The target is a DUF503 domain-containing protein from Myxococcia.

Target sequence: MIVGACVVELHIEGAQSLKAKRGVIRSIVRRVRNEFNLAVSEIGGQDTWQYAALGLAAAGMDAATVRSVLERAGEFIEELHLARVLSADIEVVDLPHDERPWNPDGEEDEDED

Starting antibody Fv, with VH and VL each numbered sequentially: VH: QVQLQESGPGLVKPSETLSLTCTVSGGSLNSGISAWGWIRQPPGKGLEWIGSIDSSGSTYYNPSLKSRVTISVDTSKNQFSLKMNSMTAADTAVYYCARIRQFHDFGTRTPRNQYVSYWGQGTLVTVSS VL: QSALTQPPSVSGAPGQRVAISCTGSSALIGAGNNVHWYQQLPRTAPKLLIYGNDIRASGVPDRFSGSQSGTSASLVITGLQPEDEADYFCQSFDSSLNTLVFGTGTKVTVL

All structures and effects on binding described here are computed predictions, not measurements.

Problem: What does VH G32S + R101S, in CDR-H1 and CDR-H3, do to the starting design?

Solution: The modelled interface deteriorates. VH G32 had a backbone hydrogen bond with target V85, and VH R101 had salt bridges to target E75 and E79. The variant cannot be placed reliably, so the cause is unresolved and the starting design stays.

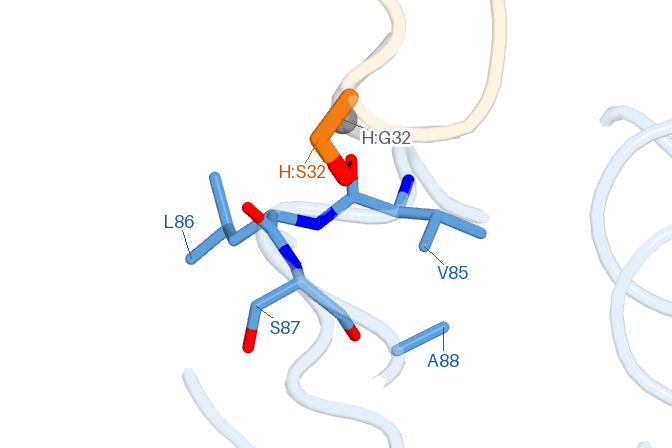
VH G32S beside target V85 to A88, with the old side chain gray, the new one orange and target residues blue. Dashes in these pictures mark polar contacts in a single prediction; only those that persist from model to model count as bonds in the text.

Problem: How does the starting design respond to VH G32Q + VL G52L?

Solution: Predicted affinity decreases sharply. VH G32 bonded to the target's strand, while VL G52, in CDR-L2, only grazed target S68. Either larger side chain might crowd the interface, but no dependable pose shows this. Both are dropped.

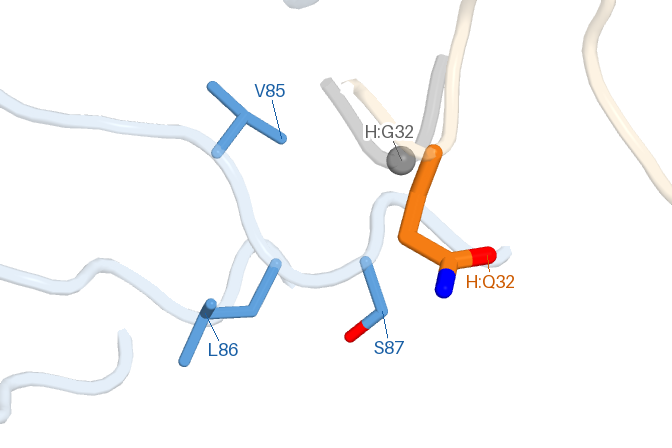
VH G32Q with target V85, L86 and S87.

Problem: What follows from VH G107R + Y115R, both in CDR-H3?

Solution: The modelled interface improves. VH G107 had no lasting contact, whereas arginine lies against target E91 and forms a salt bridge. VH Y115 only brushed target E75, whereas arginine pairs with both E71 and E75 on the target's helix. Matching these acidic patches probably outweighs the loss of VH N113's hydrogen bond to target E71. Both substitutions are kept.

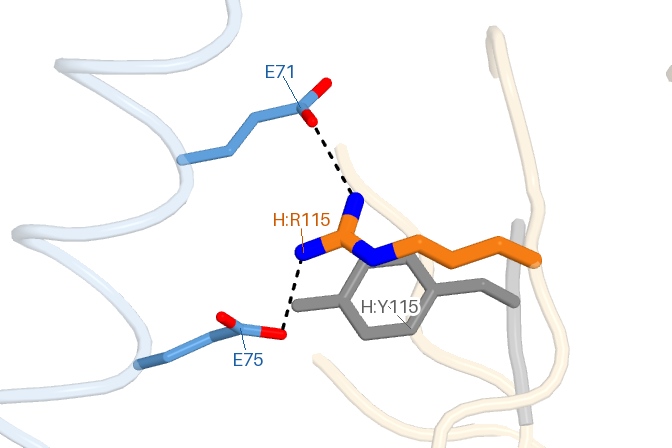
VH Y115R with target E71 and E75.

Problem: How does the best design so far fare with VH S31I + F106P + VL N34Y?

Solution: It is predicted to bind much more weakly, and its placement becomes uncertain. Isoleucine cannot reproduce VH S31's side-chain hydrogen bond to target E78. Proline lacks an amide hydrogen, which could disrupt VH F106's backbone pairing with target I90. VL N34 was only lightly engaged. None is tested alone, and none is kept.

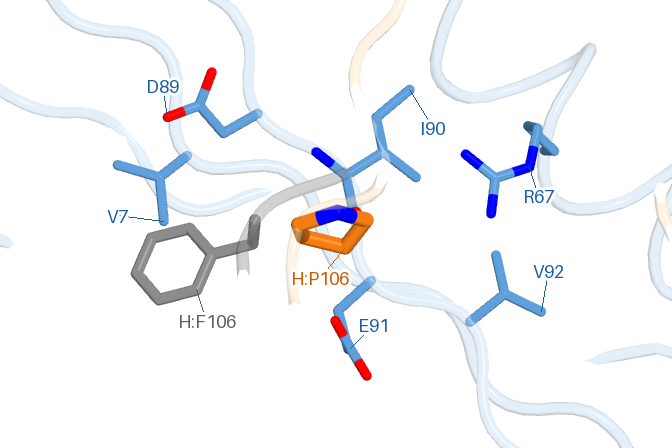
VH F106P laid onto the earlier design's pose, with target V7, R67 and D89 to V92.

Problem: What is the effect of VH R101L + F106L + S117N, all in CDR-H3?

Solution: Predicted affinity increases. VH L101 gives up arginine's salt bridges but still rests against target E75, which also gains a hydrogen bond from the previously unengaged position VH 117. VH L106 retains the backbone bond to target I90 and the contacts with target V7 and D89, and adds target E91. Leucine seems to suit this strand surface, though the credit is shared. All three carry forward.

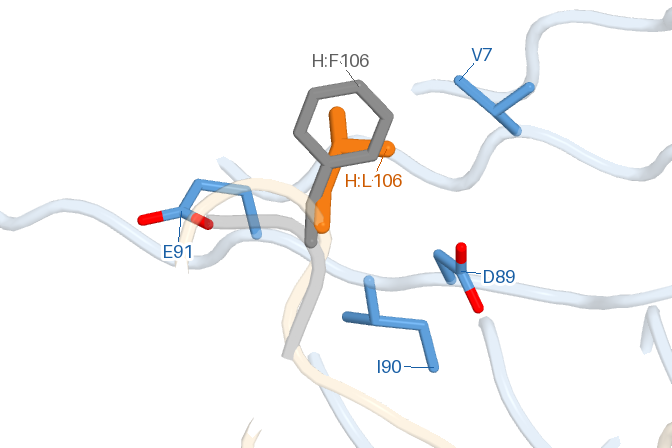
VH F106L with target V7, D89, I90 and E91.

Problem: What happens with VH I33R + F103N, in CDR-H1 and CDR-H3?

Solution: The modelled interface deteriorates greatly. VH I33 and F103 lay between the target's helix and strand, touching E75, E78 and A88, and E71, A88 and I90, respectively. VH R33 gains a salt bridge to target E78, and VH N103 bonds to the backbone of target I90. However, the pose shifts, breaking VH H104's backbone bond to target I90 and VH D105's salt bridge to target R67. Polar bonds appear to be poor replacements for hydrophobic packing here, and the pair is discarded.

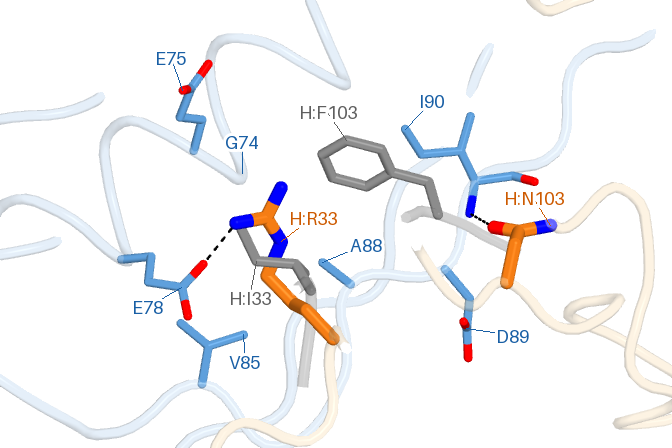
VH I33R + F103N with target E75, E78, V85, A88 and I90.

Problem: Does VH R107H + Q114T, in CDR-H3, change predicted binding?

Solution: The variant is predicted to bind more tightly. VH H107 loses the salt bridge to target E91 but keeps a backbone hydrogen bond to it. VH 114 has no stable contact before or after, while VH N113 regains its bond to target E71. The loop may settle differently, but the contacts explain the gain only partly. Both are retained.

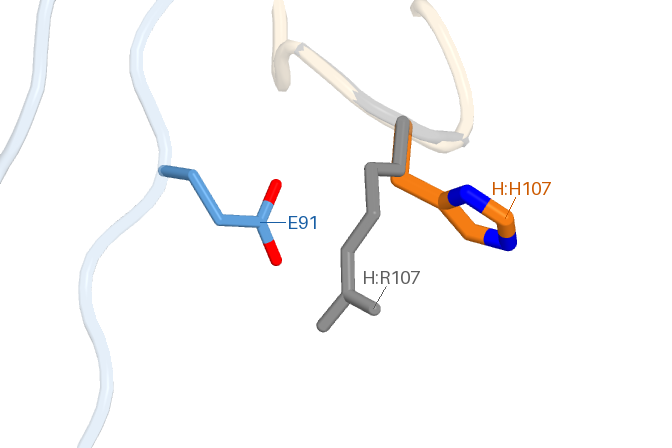
VH R107H with target E91.

Problem: What comes of VH I33K + D105E + L106F?

Solution: Predicted affinity falls steeply, and no reliable pose emerges. VH 33 again trades a hydrophobic side chain for a charge, and VH 105, the partner of target R67, lengthens. Phenylalanine at VH 106 was accommodated earlier, so suspicion falls mainly on the other two. The best design so far stands.

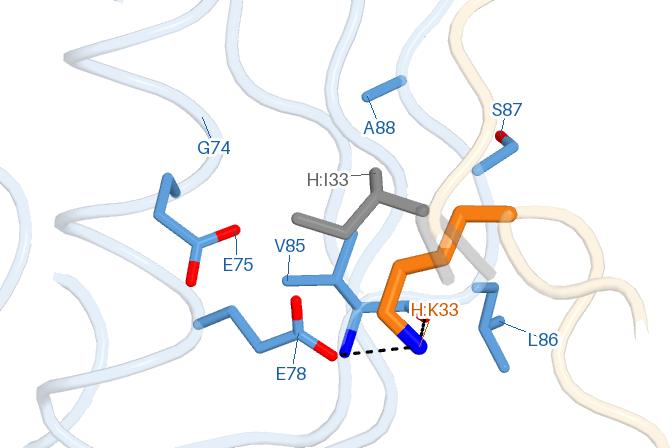
VH I33K with target E75, E78, V85 and A88.

Problem: How does VH D105S + VL N34S, in CDR-H3 and CDR-L1, fare?

Solution: The modelled interface deteriorates. VH S105 loses the salt bridge to target R67 and only skims the target's strand, while VL 34 loses a faint contact with target A64. The missing charge pair is the likelier cause. Neither substitution is kept.

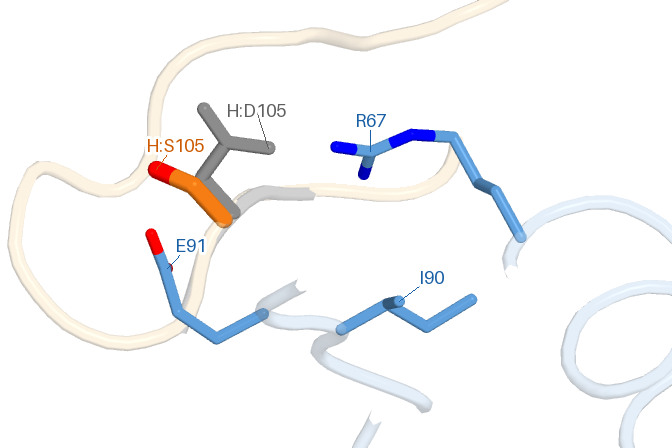
VH D105S with target R67, I90 and E91.

Problem: What does VH S34I + VL G32D, in CDR-H1 and CDR-L1, do?

Solution: Predicted affinity is essentially unchanged. Neither position had a lasting contact. VH I34 now touches target E78, while VL D32 stays unengaged. Neighbouring VH I33 exchanges target E75 for V85, so gains and losses may cancel. The pair is not adopted.

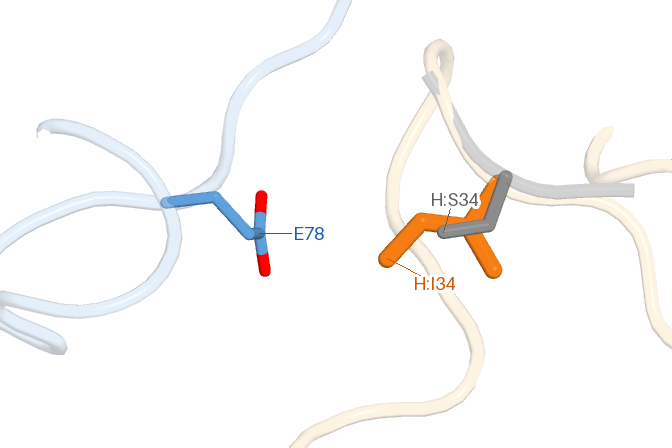
VH S34I with target E78.

Problem: What results from VH N30S + D105S?

Solution: The variant is predicted to bind more weakly. VH N30 lay against target R84, which serine hardly reaches, and the salt bridge from VH 105 to target R67 disappears again. Two setbacks sharing VH D105S suggest that this bridge is useful. The best design so far remains.

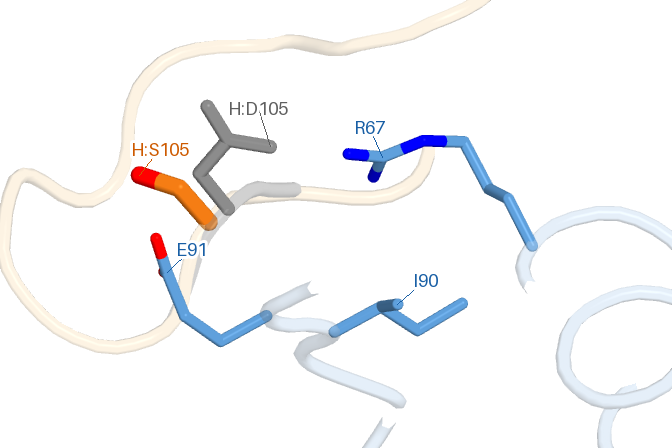
VH D105S with target R67, I90 and E91.

Problem: How does the design respond to VH R99K + L106N + R115K, all in CDR-H3?

Solution: The modelled interface deteriorates markedly. The lysines still form salt bridges, but VH 99 moves from target E75 to E78 and E79, and VH 115 from target E71 to E75. VH N106 keeps its backbone bond but loses target V7 and E91. Lost hydrophobic packing plausibly contributes, as may the rearranged charges. All three are dropped.

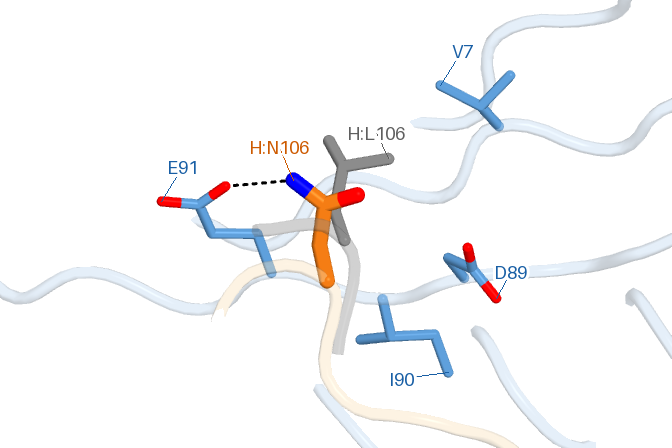
VH L106N with target V7, D89, I90 and E91.

Problem: What is the outcome of VH G32Y + R109K + N113Y?

Solution: Predicted affinity stays about level. VH Y32 gives up the backbone bond to target V85, but lies along target L86 to A88 and hydrogen bonds to target D89. VH K109 preserves the salt bridge to D89, while VH Y113 loses hold of target E71. A large residue can therefore fit at VH 32, apparently by making replacement contacts. Nothing carries forward.

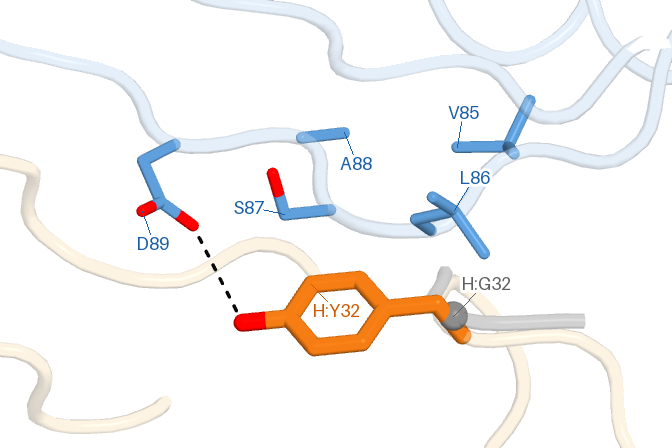
VH G32Y with target V85 to D89.

Problem: What happens with VH G32L + L101F?

Solution: The design is predicted to bind far more weakly, with no trustworthy pose. Leucine at VH 32 cannot make tyrosine's side-chain hydrogen bond, and phenylalanine may be too bulky where VH L101 met target E75. Either could be responsible, and both are discarded.

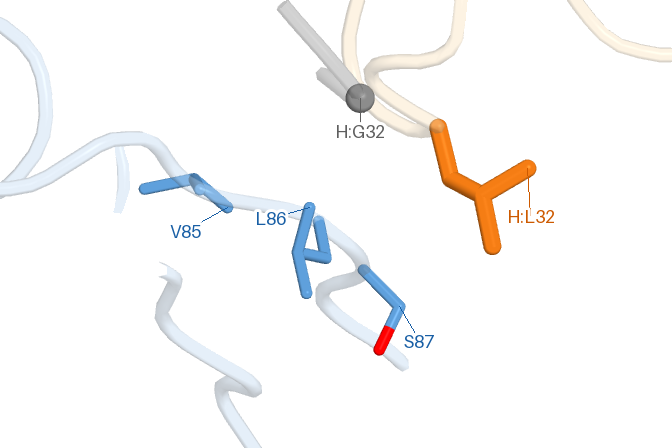
VH G32L with target V85, L86 and S87.

Problem: What does VH H107R + N113L + VL N34S do?

Solution: The modelled interface improves. VH R107 keeps the backbone bond to target E91 and also lies against it. VH L113 loses contact with target E71, and VL 34 still only grazes target A64. Nearby, VH H104 adds a backbone bond to target A88, VH L106 packs against target I90, and VH R115 switches from target E71 to E75. Closer pairing with the strand may explain the gain. All three are kept.

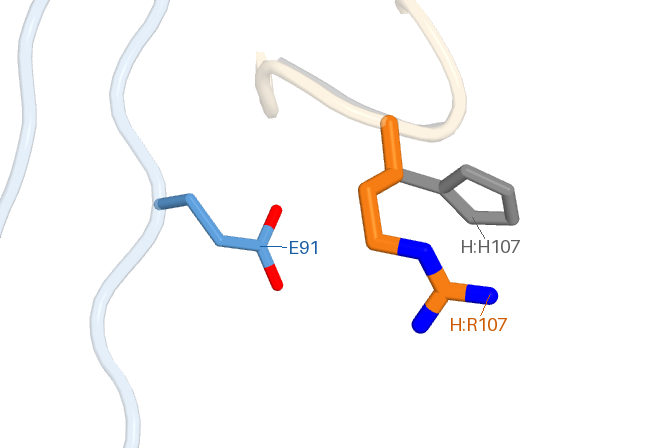
VH H107R with target E91.

Problem: How does VH D105S + R107F, in CDR-H3, compare with the best design so far?

Solution: Predicted affinity hardly moves. VH S105 again loses target R67 but this time hydrogen bonds to target E91, which may compensate. VH F107 still contacts E91, without the backbone bond. The pair is not adopted.

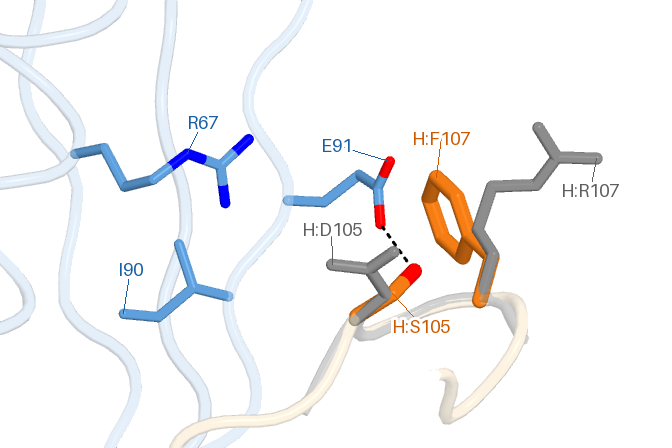
VH D105S + R107F with target R67, I90 and E91.

The overall best design comes from the fifteenth trial. It carries VH R101L + F106L + G107R + N113L + Q114T + Y115R + S117N + VL N34S, and is predicted to bind far more tightly than the start, with a confidently modelled interface.

Final sequence: VH: QVQLQESGPGLVKPSETLSLTCTVSGGSLNSGISAWGWIRQPPGKGLEWIGSIDSSGSTYYNPSLKSRVTISVDTSKNQFSLKMNSMTAADTAVYYCARILQFHDLRTRTPRLTRVNYWGQGTLVTVSS VL: QSALTQPPSVSGAPGQRVAISCTGSSALIGAGNSVHWYQQLPRTAPKLLIYGNDIRASGVPDRFSGSQSGTSASLVITGLQPEDEADYFCQSFDSSLNTLVFGTGTKVTVL

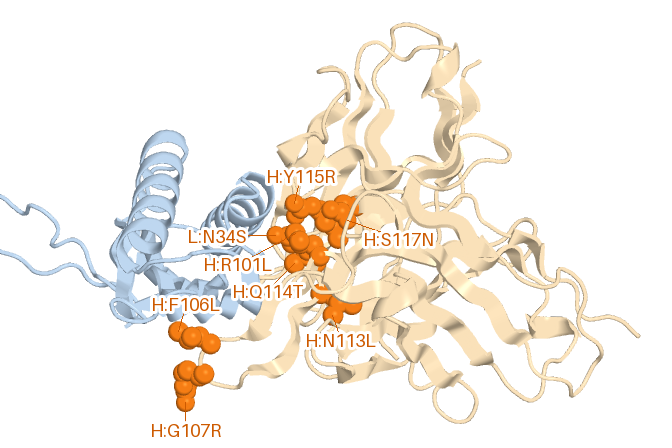
The final complex, with the target pale blue, the binder pale orange and side chains that differ from the start as orange spheres.

The predictions favor a binder that pairs with the target's strand while covering the adjacent helix, mostly through VH. Backbone hydrogen bonds join VH G32 to target V85, VH H104 and L106 to target A88 and I90, and VH R107 to target E91. Hydrophobic side chains are favored at VH I33 and F103, between helix and strand, and at VH L106, over target V7. Leucine also serves at VH 101.

Around this core, the predictions favor complementary charges: VH R99 and R115 against the helix's glutamates, arginine or lysine at VH 109 against target D89, and VH D105 against target R67 unless another bond replaces it. VH N30 and S31 add contacts with target R84 and E78.

Although most evidence comes from combined substitutions, the predictions argue against charged or polar residues at VH 33 and 103, and against proline or asparagine at VH 106. They also favor keeping glycine at VH 32, where tyrosine is the only replacement tried without a loss.